Engineer: Which surface does this antibody Fv cover on its target, a TMhelix containing protein from unclassified Caudoviricetes?

The target is MVAGHRNMAFMSARSIVDNATSGATHYFSGRYYQVFGRNVYHYCDDWHGWVSSNADDIDKMVKLSDLKESL

The starting Fv is VH: QVQLQQPGAELVKPGASVKLSCKASGYTFTDYIDNWVKQRPGQGLEWIGNVRSDNGYINYNEKFKNKATLTVDTSSSTAYMQLSSLTSDDSAFYYCVRRDPSDNYYWGQGTLVTVSA VL: EIVMTQAAPSVPVTPGESVSISCRSSKSFLDIDGKNKVNWFLQRPGQSPQLLIYRASDRASGVPDRFSGSGSETAFTLRTSRVEAEDVGVYYCMQSVPAPYTFGSGTKLELK

The two are predicted to dock like this:
């Protein structure tokens, strides 16, 4: 029996910071984000870059600068 | 009334560089993104790239990454694009286009760059 | 890179007609949160482009209500009812979902 996906458990704070895509400012639920005021983009591997994203979840995101400071 | 002021024309020689300016007025938002667009006379529109106002982060169209350099000076509310190693293929209108956070696009009048020996 | 296709290079119209202009993306935006970031611009003769429609269907400030936009996934449409002489020009769609942002080739609306 083969698992259908990678282990989706919590990434550690160090792993999140260390794996951040260049230009990322935030992290939430397996995605890296660029947030600049009301502008929101997420990194999409399938598109090899930053794509437009909804602003509705900004308050749920973790600032990478805060996370890095906590290490 | 957001207004973007660009010089009307630039006449330059092959091999030279030119730095185009775009001065903005009439707005209160600070999280804008400045785009640059090329249009050959009688032709369509081509996106060159954009620059964030907060930190100067640039997205380039790969086609232009060795041709154009984008900057923004927030203290003067002026965006710049430098075009290098000019050839006749660079002769075109160049527009600055400011996008506000609500997805409004404000266009300058464009600068006609003419590359001529 | 996403190709935005405007199949009609020109559309002749009589004043008062309704007209639709089509734009198709080479890849579906369905699974992207910002999937509706398709804009329409009008470039009148001798002028810079101006925004008509943003987010596929929202009219920009000052744009007459005879203009409307619709579409999703790969197919997007600009419609204008009761065409007026001031509506003459070239209409461009643009996607701003992934970089590089791309324009359609333009559709010229011209009076018969």
């Amino acid at each position: 029996m083969v698992a259908g996906h990678r282990n989706m458990a919590f990434m550690s704070a160090r792993s999140i910071v260390d794996n951040a895509t260049s230009g990322a400012t935030h992290y939430f639920s397996g995605r890296y984000y660029q947030v600049f005021g009301r502008n929101v983009y997420h990194y999409c591997d399938d598109w090899h870059g930053w794509v437009s994203s909804n602003a509705d979840d900004i308050d749920k995101m973790v600032k990478l600068s805060d996370l890095k400071e906590s290490l | 009334q957001v207004q973007l002021q660009q010089p009307g024309a630039e006449l330059v020689k092959p091999g030279a560089s030119v730095k185009l300016s775009c001065k903005a007025s009439g707005y209160t938002f600070t999280d804008y993104i400045d785009n640059w667009v090329k249009q050959r006379p009688g032709q369509g529109l081509e996106w060159i790239g954009n620059v964030r106002s907060d930190n100067g982060y640039i997205n380039y169209n790969e086609k232009f990454k060795n041709k154009a350099t984008l900057t923004v000076d927030t203290s003067s509310s002026t965006a710049y694009m430098q075009l290098s190693s000019l050839t006749s293929d660079d002769s075109a209108f160049y527009y600055c286009v400011r996008r506000d956070p609500s997805d409004n696009y404000y266009w300058g009048q464009g600068t006609l760059v003419t590359v001529s020996a | 890179e996403i190709v935005m296709t405007q199949a009609a290079p020109s559309v002749p119209v009589t004043p008062g007609e309704s007209v639709s202009i089509s734009c198709r993306s080479s890849k579906s935006f369905l699974d992207i949160d910002g999937k509706n970031k398709v804009n329409w611009f009008l470039q009148r003769p001798g002028q810079s482009p101006q925004l008509l429609i943003y987010r596929a269907s929202d009219r920009a400030s000052g744009v007459p209500d005879r203009f409307s936009g619709s579409g999703s996934e790969t197919a997007f449409t600009l419609r204008t009812s009761r065409v007026e002489a001031e509506d003459v020009g070239v209409y461009y769609c643009m996607q701003s979902v992934p970089a590089p942002y791309t324009f359609g080739s333009g559709t010229k609306l011209e009076l018969k």

Analyst: It covers mainly strands and adjoining loops, with the heavy chain (HC) around target Phe36 and the light chain (LC) around target Trp47 and Ser52. Numbering is sequential along each chain. All structures and outcomes here are computed, and none comes from an experiment.

Engineer: LC Asp33 forms a salt bridge with target Arg31 and touches Ser53. What does LC D33T do?

Analyst: It ranks about the same, so the parent sequence stays. The pose shifts and threonine hydrogen-bonds to the target's Asn54 backbone, perhaps offsetting the lost bridge.

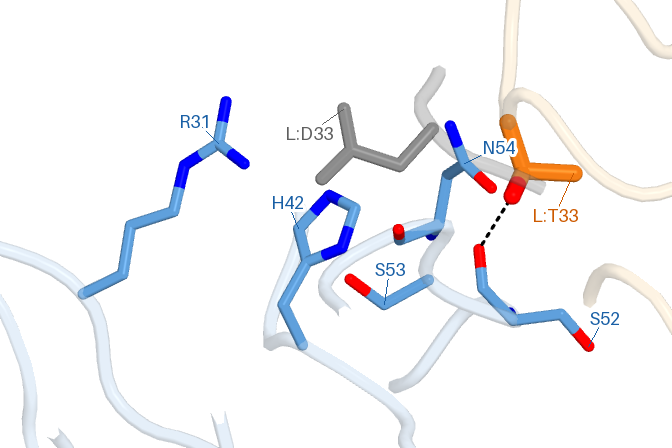
LC D33T, with the old side chain gray, the new one orange, and target residues including Arg31 and Asn54 blue. The close-ups each come from a single predicted structure, whose polar contacts are dashed; the discussion ignores those that don't recur across predictions.

Engineer: And HC R52V, where arginine rests against target Phe36?

Analyst: That is a predicted loss, with no reliable pose. Valine may be too short to reach the ring.

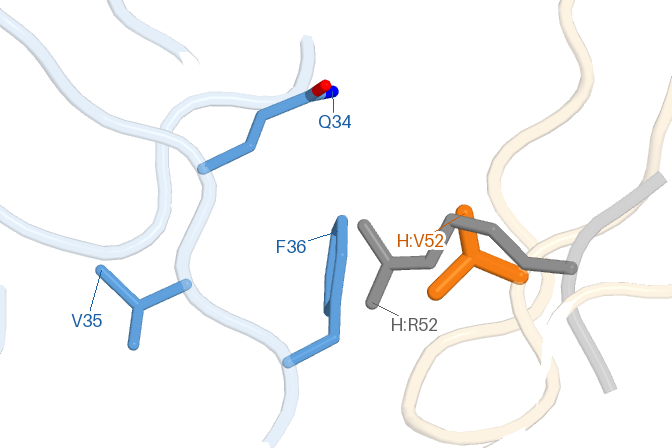
HC R52V beside target Gln34, Val35 and Phe36.

Engineer: The LC Ser96 backbone hydrogen-bonds to target Ser52. What about LC S96G?

Analyst: It is predicted to be harmless, but is not kept. The bond persists, presumably because it needs no side chain.

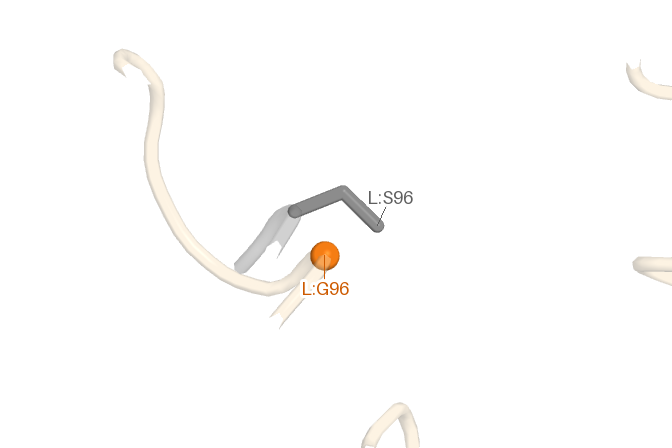
LC S96G, with no target residue close enough to draw.

Engineer: In LC I32L + P98F, isoleucine touches target His42, Trp47 and Val51, and proline touches Trp47. How does this mutant fare?

Analyst: It ranks higher and becomes the parent sequence. Leucine keeps target Trp47 and Val51, while phenylalanine spreads across Trp47, Gly49, Trp50 and Val51. The broad ring plausibly buries more of this nonpolar patch, though neither replacement is tested alone.

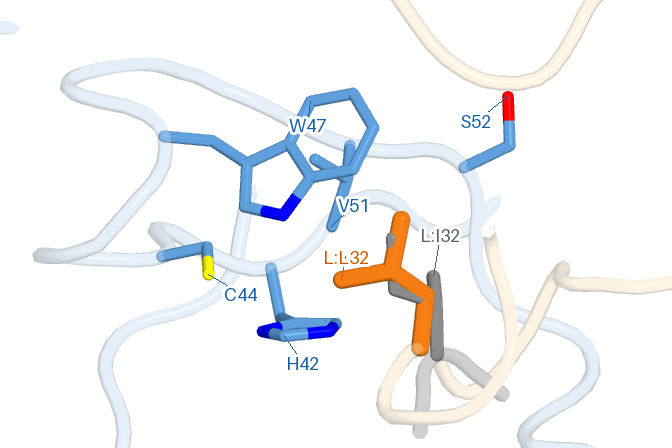
LC I32L near target His42, Trp47 and Val51.

Engineer: What about HC D54N + LC L32N? Aspartate contacts target Phe36, and leucine contacts Trp47 and Val51.

Analyst: The pair is computed to be strongly unfavorable and yields no trustworthy pose. A polar amide may suit leucine's greasy site poorly, but the HC replacement could also contribute.

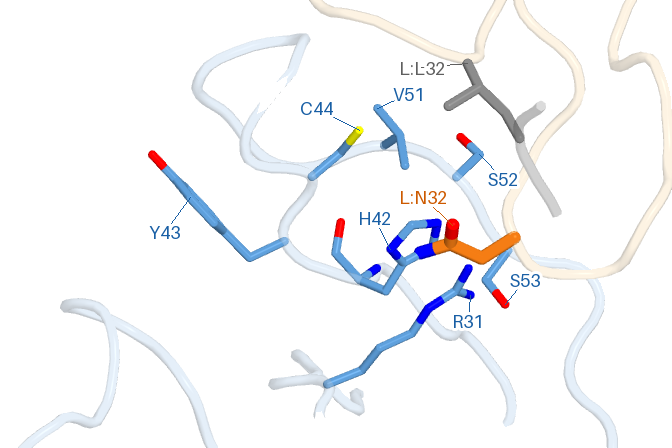
LC L32N overlaid on the earlier pose, near target His42 and Val51.

Engineer: HC Ile33 touches target Phe36, while LC Lys37 touches target Ser52 and bonds to the Ser53 backbone. How does HC I33R + LC K37R do?

Analyst: It ranks far lower. No dependable pose emerges, so crowding by the larger arginines is only a guess.

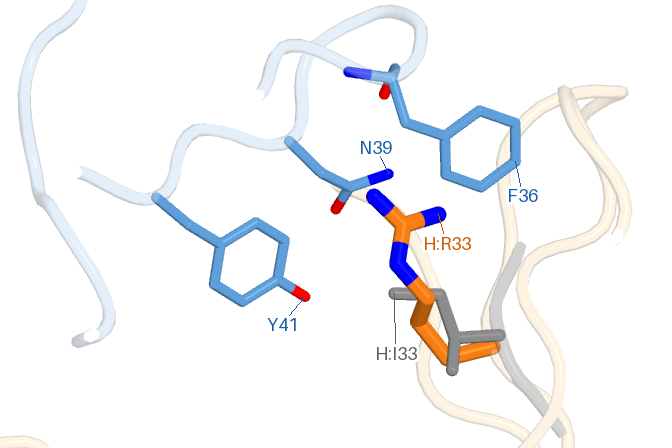
HC I33R overlaid on the earlier pose, near target Phe36, Asn39 and Tyr41.

Engineer: HC Asp31 touches target Phe36 and Gly37, forms a salt bridge with Arg38, and hydrogen-bonds to Arg38 and Asn39. What does HC D31E give?

Analyst: A large predicted loss. Glutamate retains only target Phe36. The charge is unchanged, so the extra length probably spoils the polar geometry.

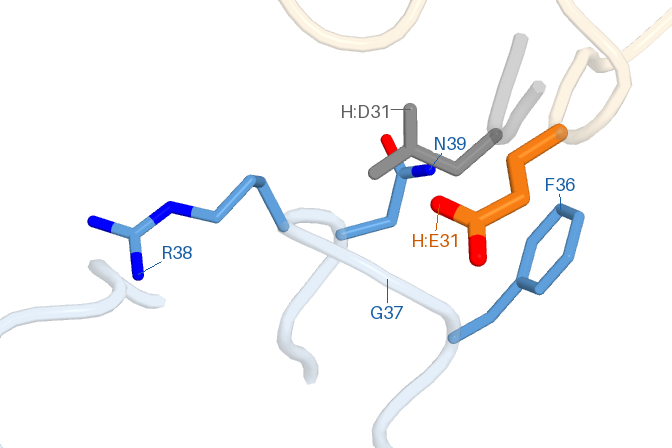
HC D31E beside target Phe36, Arg38 and Asn39.

Engineer: And HC D31T + LC K27W, replacing that same aspartate and a lysine lying against target Trp47?

Analyst: This is predicted to be very harmful, leaving the pose uncertain. Threonine cannot form the salt bridge, although tryptophan's bulk may matter too.

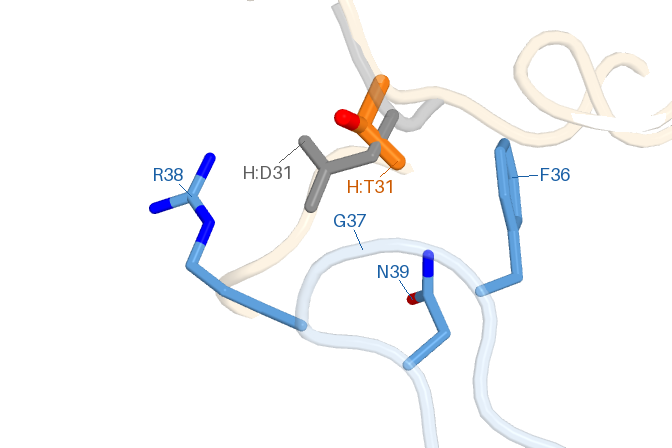
HC D31T overlaid on the earlier pose, near target Phe36 and Arg38.

Engineer: LC L32W + V97T changes the leucine on target Trp47 and Val51, and a valine whose backbone bonds to Ser52. What happens?

Analyst: The mutant ranks far lower and cannot be placed reliably. Tryptophan may overfill the site, though threonine's share is unknown.

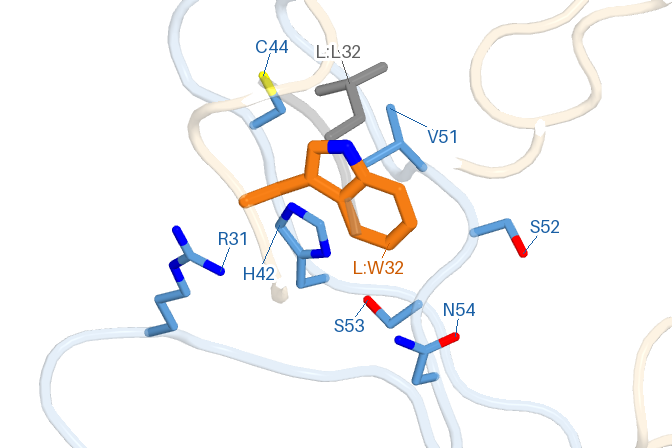
LC L32W near target His42, Val51 and Ser52.

Engineer: What about LC K37Q, at the lysine contacting target Ser52 and Ser53?

Analyst: It is a predicted gain and is carried forward. Glutamine keeps target Ser52 and hydrogen-bonds to Asn39, a pairing that likely suits two neutral amides. The pose also shifts: HC Arg52 and Asn55 bond to the backbones of target Val35 and Gly23, and HC Tyr57 reaches target Ser22. Meanwhile, HC Asp31 loses contacts along target Gly37 to Asn39.

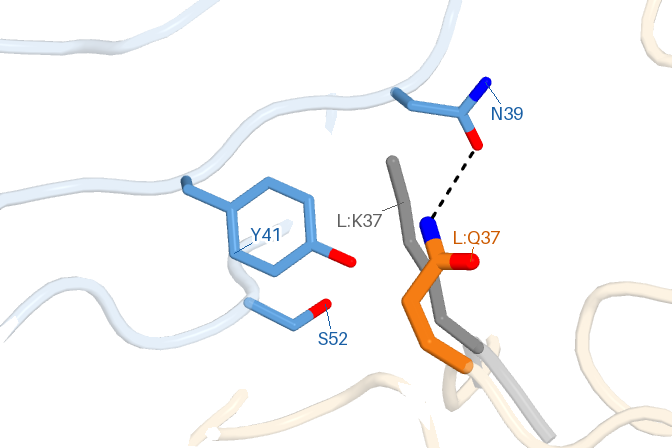
LC K37Q near target Asn39, Tyr41 and Ser52, with the old binder overlaid on the new pose.

Engineer: LC Arg55 now bonds to target Asn39, and LC Phe98 covers the target's Trp47 patch. How does LC R55K + F98N compare?

Analyst: It is computed to be neutral, and the parent sequence stands. Lysine preserves the bond. Asparagine touches target Trp47 and Val51 and bonds to the Trp50 backbone, possibly compensating for reduced packing.

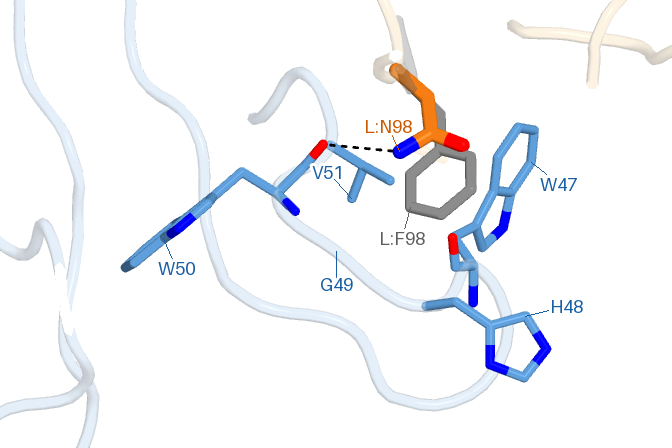
LC F98N beside target Trp47, Trp50 and Val51.

Engineer: And HC P101L, where proline now meets target Phe36?

Analyst: The ranking hardly moves, so proline stays. Leucine meets the same ring, suggesting that either nonpolar side chain serves.

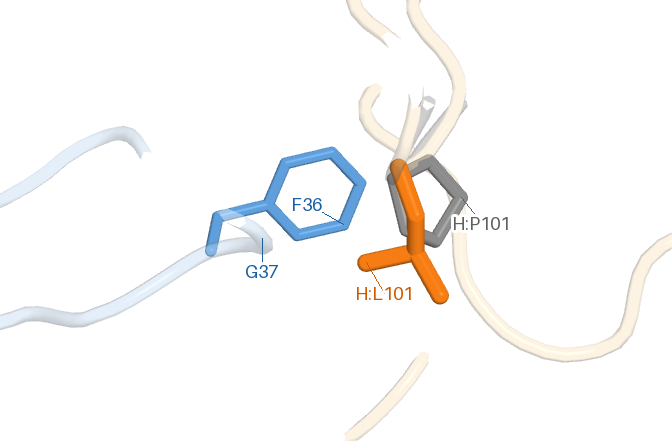
HC P101L beside target Phe36 and Gly37.

Engineer: HC Arg99 touches target Phe36 and bonds to Asn39, while the LC Ser96 backbone now bonds to target Tyr41. What of HC R99Q + LC S96H?

Analyst: The pair is computed to be favorable and enters the parent sequence. Glutamine keeps target Phe36, though both it and LC Arg55 lack the bond to target Asn39. Histidine retains the backbone bond to target Tyr41 and adds one through its side chain, while LC Gly34 gains a bond to target Ser52. These may outweigh the losses, but the credit cannot be divided.

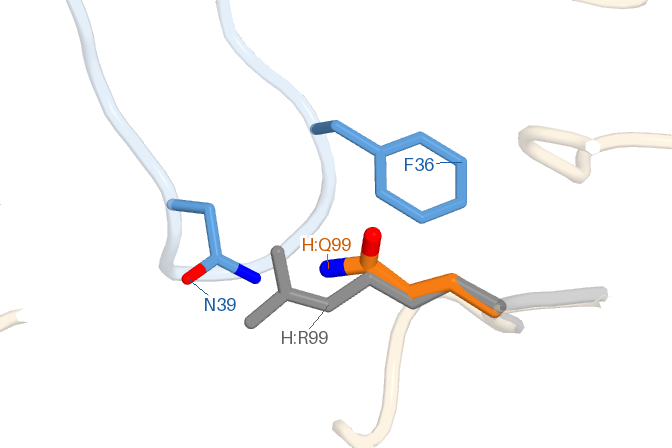
HC R99Q beside target Phe36 and Asn39.

Engineer: HC Tyr57 touches target Ser22, Gly23 and Gln34 and bonds to Trp50. LC Gln37 contacts target Asn39 and Ser52. What does HC Y57V + LC Q37T do?

Analyst: It brings a large predicted loss. Valine keeps only target Gly23, and threonine just grazes Ser52. Both seem too short for the old hydrogen bonds, and new contacts elsewhere apparently fail to compensate.

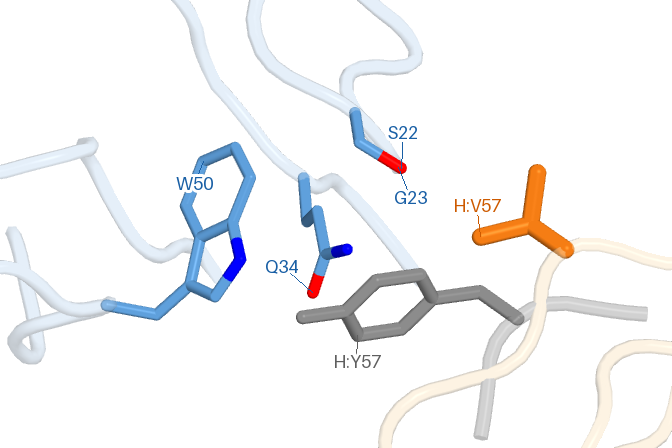
HC Y57V near target Ser22, Gly23, Gln34 and Trp50.

Engineer: And HC Y57G + D100W, changing that tyrosine and an aspartate that only brushes target Phe36?

Analyst: That ranks far lower. Glycine has no lasting contact, and tryptophan lies against target Arg38. The pose shifts, restoring HC Asp31 contacts but drawing HC Gln99 and Pro101 off target Phe36. Both mutants lacking the tyrosine suggest it is an anchor, though neither isolates it.

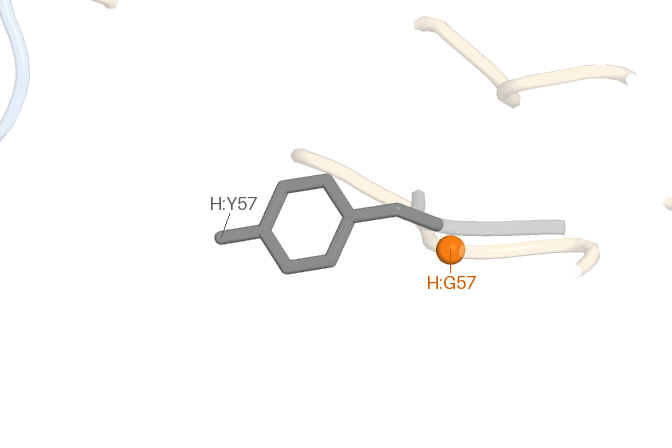
HC Y57G, with the old binder overlaid on the new pose and no target residue close enough to draw.

Engineer: LC Gly34 bonds through its backbone to target Ser52, and LC Phe98 covers target Trp47, Gly49, Trp50 and Val51. What about LC G34R + F98L?

Analyst: It is predicted to be harmful. Arginine touches target Ser53 without the Ser52 bonds, and leucine reaches only Trp47 and Gly49. Since the mutant with LC Asn98 holds its rank, losing glycine may be the larger cost.

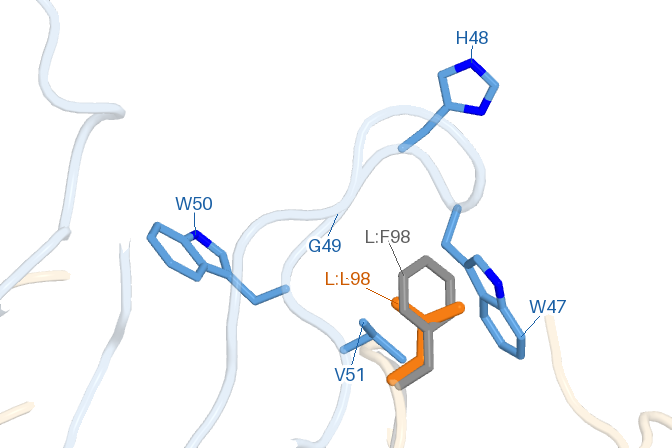
LC F98L near target Trp47, Gly49 and Val51.

Engineer: Which design ranks highest overall?

Analyst: The one with HC R99Q and LC I32L + K37Q + S96H + P98F. It ranks far above the start, with a confidently predicted interface.

Its sequence is VH: QVQLQQPGAELVKPGASVKLSCKASGYTFTDYIDNWVKQRPGQGLEWIGNVRSDNGYINYNEKFKNKATLTVDTSSSTAYMQLSSLTSDDSAFYYCVRQDPSDNYYWGQGTLVTVSA VL: EIVMTQAAPSVPVTPGESVSISCRSSKSFLDLDGKNQVNWFLQRPGQSPQLLIYRASDRASGVPDRFSGSGSETAFTLRTSRVEAEDVGVYYCMQHVFAPYTFGSGTKLELK

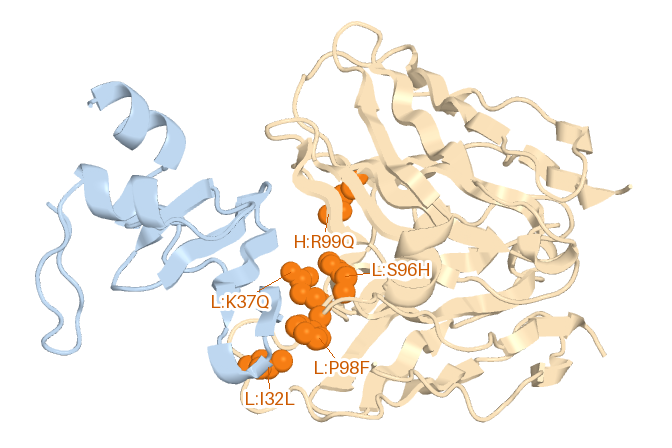
The final complex, with the target pale blue, the binder pale orange, and side chains that differ from the start as orange spheres.

Engineer: What does this target want from a binder?

Analyst: The predictions favor nonpolar cover for target Trp47 and Val51, supplied by a medium-sized LC Leu32 and an aromatic LC Phe98, with some latitude at the latter. They favor hydrogen-bonding side chains at LC Gln37 and His96, facing target Asn39 and Tyr41, and backbone pairing from LC Gly34 and Val97 to target Ser52. HC Ile33, Gln99 and Pro101 surround target Phe36, while the long HC Arg52 and aromatic HC Tyr57 bond to target Val35 and Trp50.

They disfavor shortening HC Arg52 and, in the earlier pose, lengthening HC Asp31. With less certainty, because the replacements come in pairs, they also disfavor shrinking HC Tyr57 or LC Gln37, polar or oversized residues at LC position 32, and arginine at HC position 33 or LC positions 34 and 37.